Tuning a minibinder against a crustacean elongation factor 2 kinase-like protein

The target is eukaryotic elongation factor 2 kinase-like isoform X1 from Crustacea, and the sequence used here may be just one domain of it.

Target sequence: MTYAAEAGDRAAMIFLAKVYDTGLNLGTRVRSWTEAVRLYSKAVAALTEMDDDGHFDGTMDDPQYQLIARQAEMYRDGGFGLEINYVKAAELFSTAADDAMESMKGRIASKYYELAEEMSALAEEA

Starting binder, 65 residues: STPEEEYHEEMIKIFAEVIDVLAQALGAKLAASDSEEEKRRLRADYGGQMATAWRNMQGHKRALQ

The target's site is a helical surface with a hydrophobic middle (A12, M13, F15, L16, L39), bordered by acidic D9, basic R38 and K42, and loops carrying Y3, R29 and F56. The binder meets it mainly with its first helix, helped by the second.

All structures and binding outcomes here are predictions, with no experimental measurements behind them. Each variant makes substitutions in the parent sequence, meaning the best binder so far, and is compared with it.

Q: If H60Q were adopted, would it be worth keeping?

A: No, predicted binding declines sharply. The binder's H60, on the second helix, hydrogen-bonds to target D9, and with glutamine there is no reliable bound arrangement. Glutamine can form hydrogen bonds too, so the geometry of the histidine ring may matter.

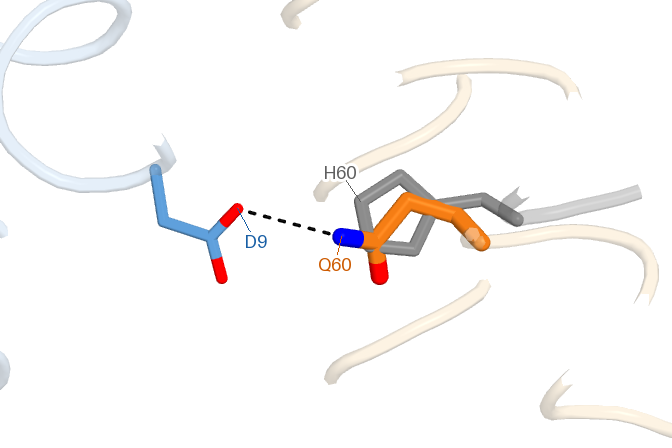
H60Q beside target D9, with the old side chain gray, the new one orange and target residues blue. In every panel, a dashed line is a polar contact in that particular model; some don't hold up in repeat predictions, and the text doesn't count them.

Q: In which direction does E10L push binding?

A: Downward, in the prediction. E10, on the binder's first helix, forms a salt bridge with target R38 and rests against target K42. Leucine keeps only the K42 contact, while binder I14 loses its own contact with that lysine. A bulky hydrophobic group may fit this charged edge poorly.

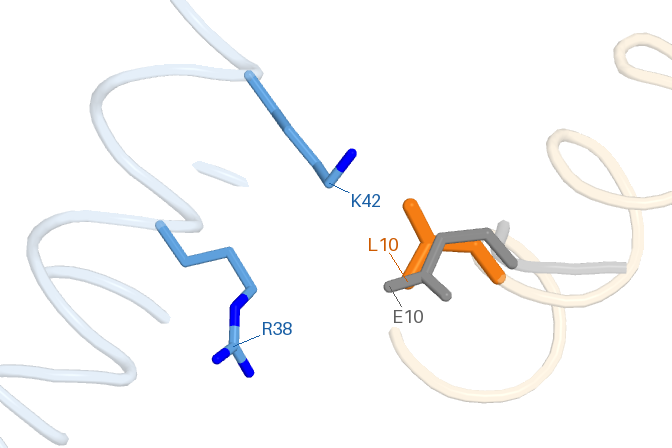
E10L with target R38 and K42.

Q: Does E10W/E17Q compromise recognition of the target?

A: Yes, modelled recognition suffers badly. The binder gives up the charges that pair E10 with target R38 and E17 with target R29, and it can no longer be placed with confidence. Tryptophan's bulk, the neutral residue at 17, or both could be responsible.

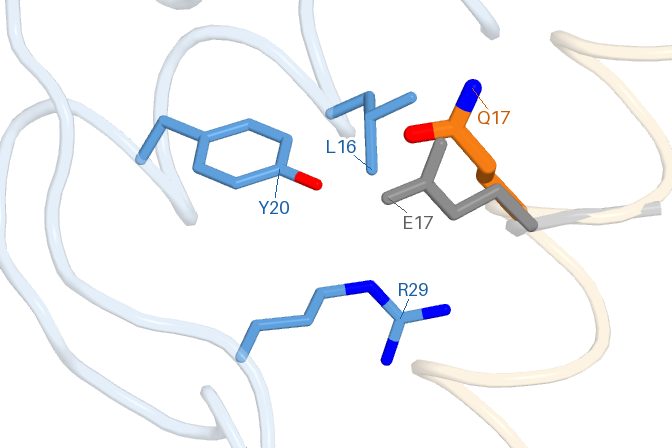
E17Q, with the variant laid onto the earlier pose, near target L16, Y20 and R29.

Q: Would Q24E/E38N be worth keeping?

A: Yes, predicted binding improves. Binder Q24 hydrogen-bonds to the backbone of target G27, whereas glutamate forms a salt bridge with target R29, and binder D20 loses its bridge to that arginine. Binder position 38, on the second helix, has no steady contact before or after. The new charge pair is a plausible cause, though neither substitution is tested alone. Both enter the parent sequence.

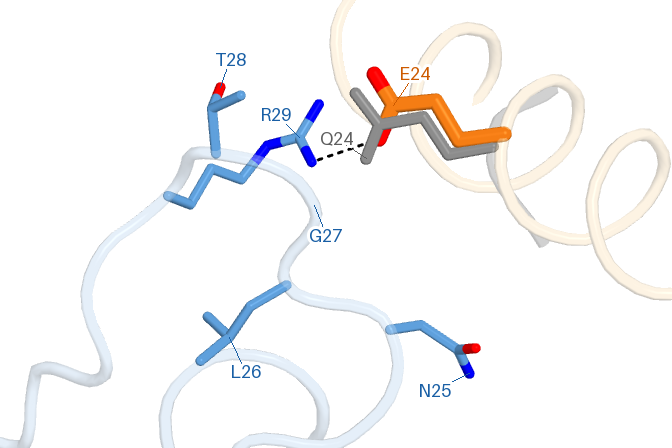
Q24E beside the target loop from N25 to R29.

Q: Which way does F15K move binding?

A: Steeply downward, as computed. The binder's F15 lies against target D9 and A12, and the lysine variant finds no convincing pose. A positive charge near an aspartate looks attractive, but this spot probably needs the packing of a ring.

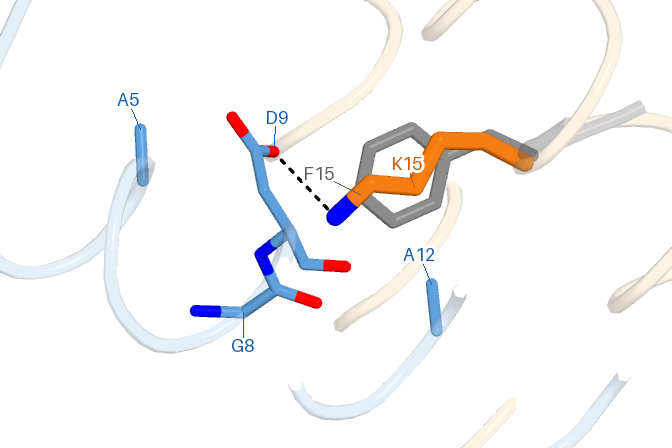
F15K among target A5, G8, D9 and A12.

Q: Does H8S compromise recognition?

A: Yes, recognition is predicted to weaken. Neither histidine nor serine at this first-helix position touches the target steadily, so contacts do not explain it. Serine's lower preference for helices might contribute.

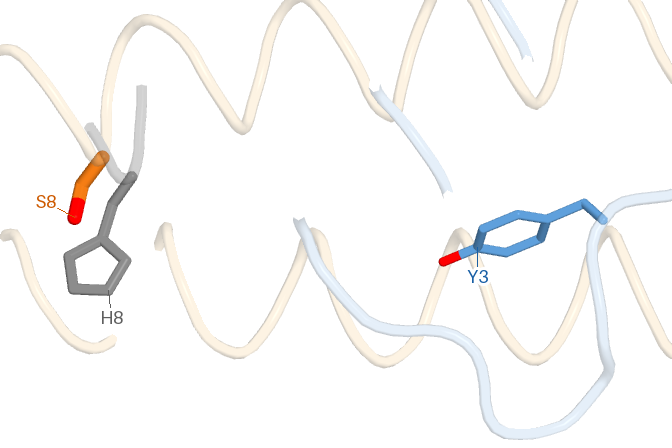
H8S with target Y3.

Q: If H8G/E17P were adopted, would binding benefit?

A: No, expected binding falls sharply, and no dependable pose remains. Binder E17 lies against target L16, hydrogen-bonds to target Y20 and pairs with target R29. Proline cannot supply those polar interactions, and both it and glycine tend to destabilize helices, so the first helix itself may suffer.

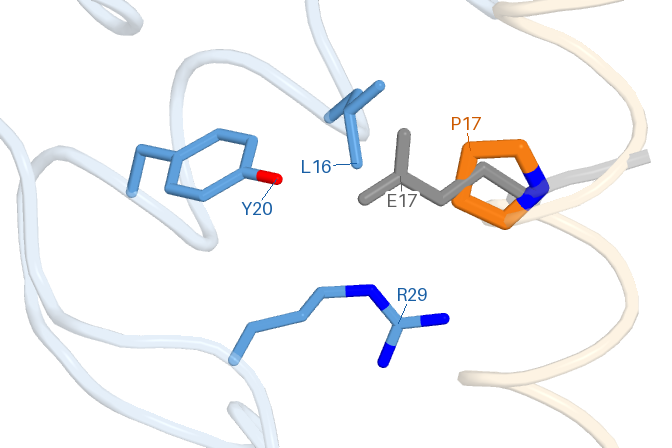
E17P facing target L16, Y20 and R29.

Q: In which direction does H8D push binding?

A: Downward, by prediction. Aspartate, like the histidine it replaces, makes no lasting target contact. Any cause is probably indirect, perhaps a poor helix former joining an already acidic stretch of the binder.

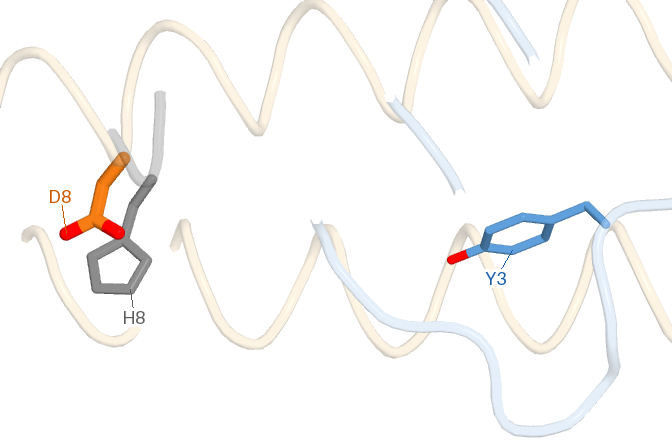
H8D with target Y3.

Q: Does Y7H/A25K compromise recognition?

A: Yes, computed recognition is much poorer, and the binder's placement becomes uncertain. Binder Y7 hydrogen-bonds to target D9 and leans on target M13, while binder A25 just grazes target N25. Histidine may be too short to do tyrosine's job, or lysine may crowd the loop.

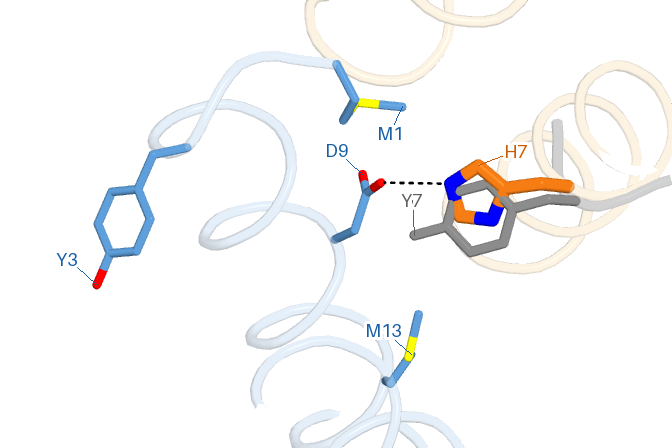
Y7H with target M1, Y3, D9 and M13.

Q: Is M11Y/I14V worth adopting?

A: No, predicted binding drops a long way, leaving no trustworthy pose. Binder M11 sits against target D9 and M13, and binder I14 against target A12, L16 and L39. Swapping a flexible chain for a rigid ring while shortening its neighbor plausibly spoils this close fit, though the two effects cannot be separated.

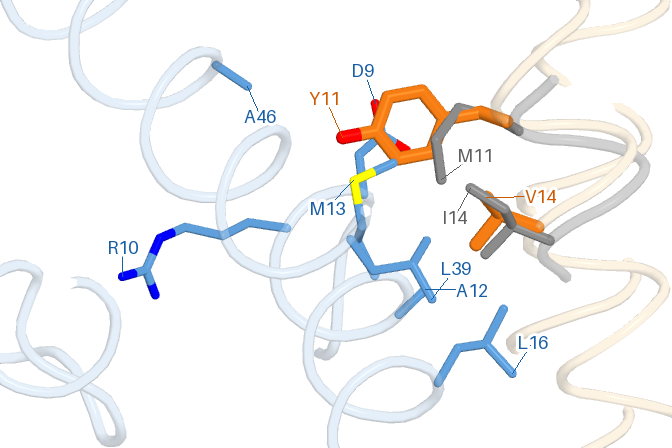
M11Y/I14V with target residues including D9, A12, M13, L16 and L39.

Q: Where does H8N take binding?

A: Downward, in the model. Binder position 8 has no steady target contact with either residue. Serine, aspartate and asparagine all form helices rather poorly, which offers a tentative common explanation.

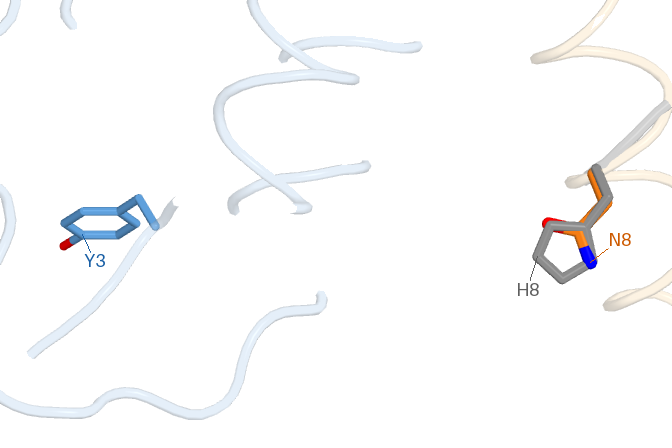
H8N with target Y3.

Q: Does F15Y compromise recognition of the target?

A: No, predicted recognition improves. Tyrosine preserves the binder ring's packing against target D9 and A12, and adds hydrogen bonds to the D9 side chain and the backbone of target G8 and D9. Unlike lysine, it seems to satisfy these polar groups without sacrificing the aromatic fit. F15Y joins the parent sequence.

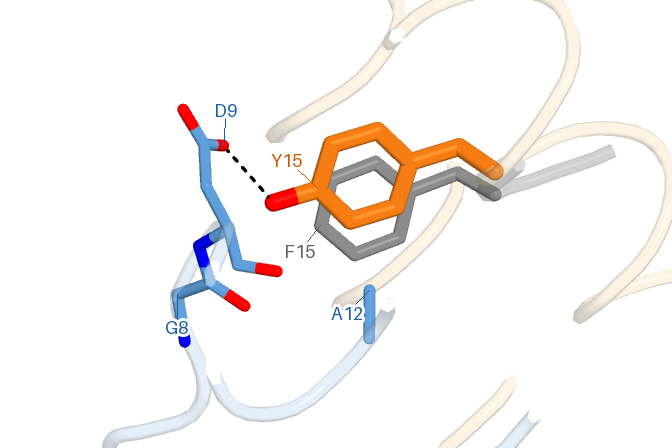
F15Y with target G8, D9 and A12.

Q: Would A63R be worth keeping?

A: Not especially; modelled binding barely changes. Near the binder's C-terminus, alanine has no steady contact, while arginine forms a salt bridge with target E6. Binder E4 also gains contact with target Y3, and binder H60 with target E6. The new charge pair may scarcely repay the cost of displacing water. The parent sequence keeps A63.

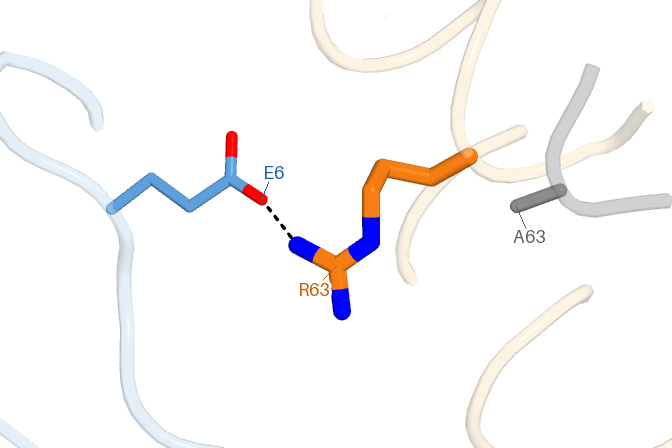
A63R with target E6.

Q: In which direction does D20S push binding?

A: Upward, as predicted. On the binder's first helix, D20 only brushes target R29, whereas serine hydrogen-bonds to it. With binder E17 and E24 already paired to that arginine, a small neutral partner may suit it better than a third acid. Elsewhere, binder E4 and V18 gain contacts with target Y3 and F56 respectively, while binder D45 comes close to the like-charged target D57. D20S is carried forward.

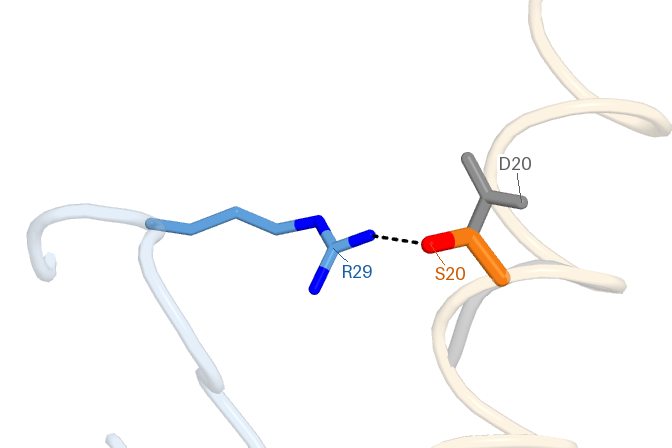
D20S beside target R29, with the old binder laid onto the new pose.

Q: Does E10L/S20D compromise recognition?

A: Yes, predicted recognition deteriorates greatly. Leucine retains contact with target K42 but loses the bridge to target R38, and restoring aspartate removes the hydrogen bond to target R29. The other contacts that arrived with serine disappear, and binder Q49 and A53 engage target Y3. Both residues fared worse in earlier single comparisons, so their costs probably combine.

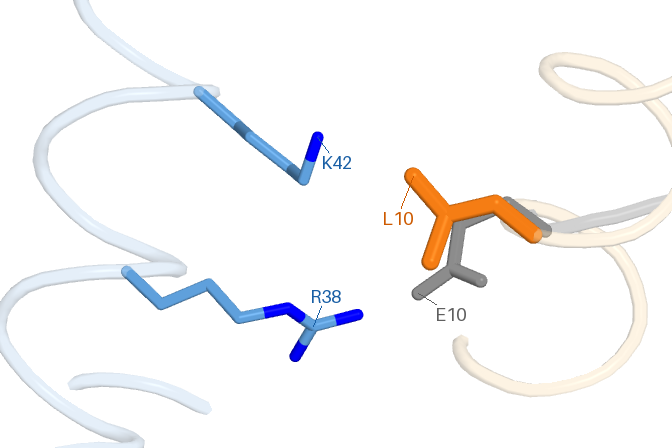
E10L with target R38 and K42.

Q: If E10A were adopted, would it be worth keeping?

A: Not especially; computed binding stays about level. Alanine loses the salt bridge to target R38 and hardly reaches target K42, but binder Y7 and I14 now contact that lysine, perhaps compensating. The bridge therefore looks dispensable, suggesting that leucine's trouble involves its size or shape. The parent sequence keeps E10.

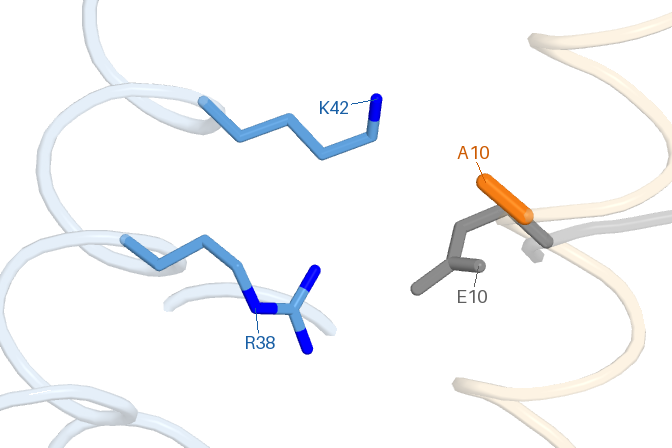
E10A with target R38 and K42.

The best design overall carries F15Y/D20S/Q24E/E38N. It has a confidently modelled interface and is predicted to bind far better than the starting binder.

Final sequence: STPEEEYHEEMIKIYAEVISVLAEALGAKLAASDSEENKRRLRADYGGQMATAWRNMQGHKRALQ

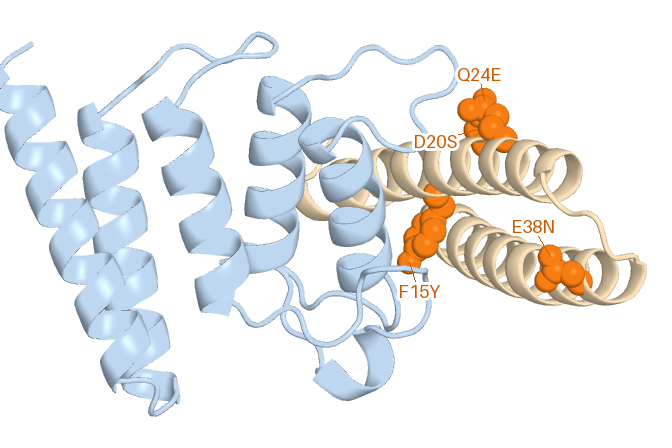
The final complex, with the target pale blue, the binder pale orange and side chains that differ from the start as orange spheres.

The predictions favor a binder whose first helix lays hydrophobic M11, I14, V18, V21 and L22 across target A12, M13, F15 and L39. Around target D9, they favor rings that can hydrogen-bond: binder Y7, Y15 and H60. Target R29 is best served by glutamates at binder positions 17 and 24 with a small, neutral serine at 20, although the glutamates were only varied alongside other substitutions.

Binder position 10 accepts glutamate or alanine, and an extra salt bridge from position 63 brings no clear predicted gain. The predictions argue against leucine at 10, lysine at 15, glutamine at 60, and replacing H8 with small polar residues, even though it makes no steady target contact. They also discourage the paired substitutions that reshape the hydrophobic center or put glycine and proline into the first helix.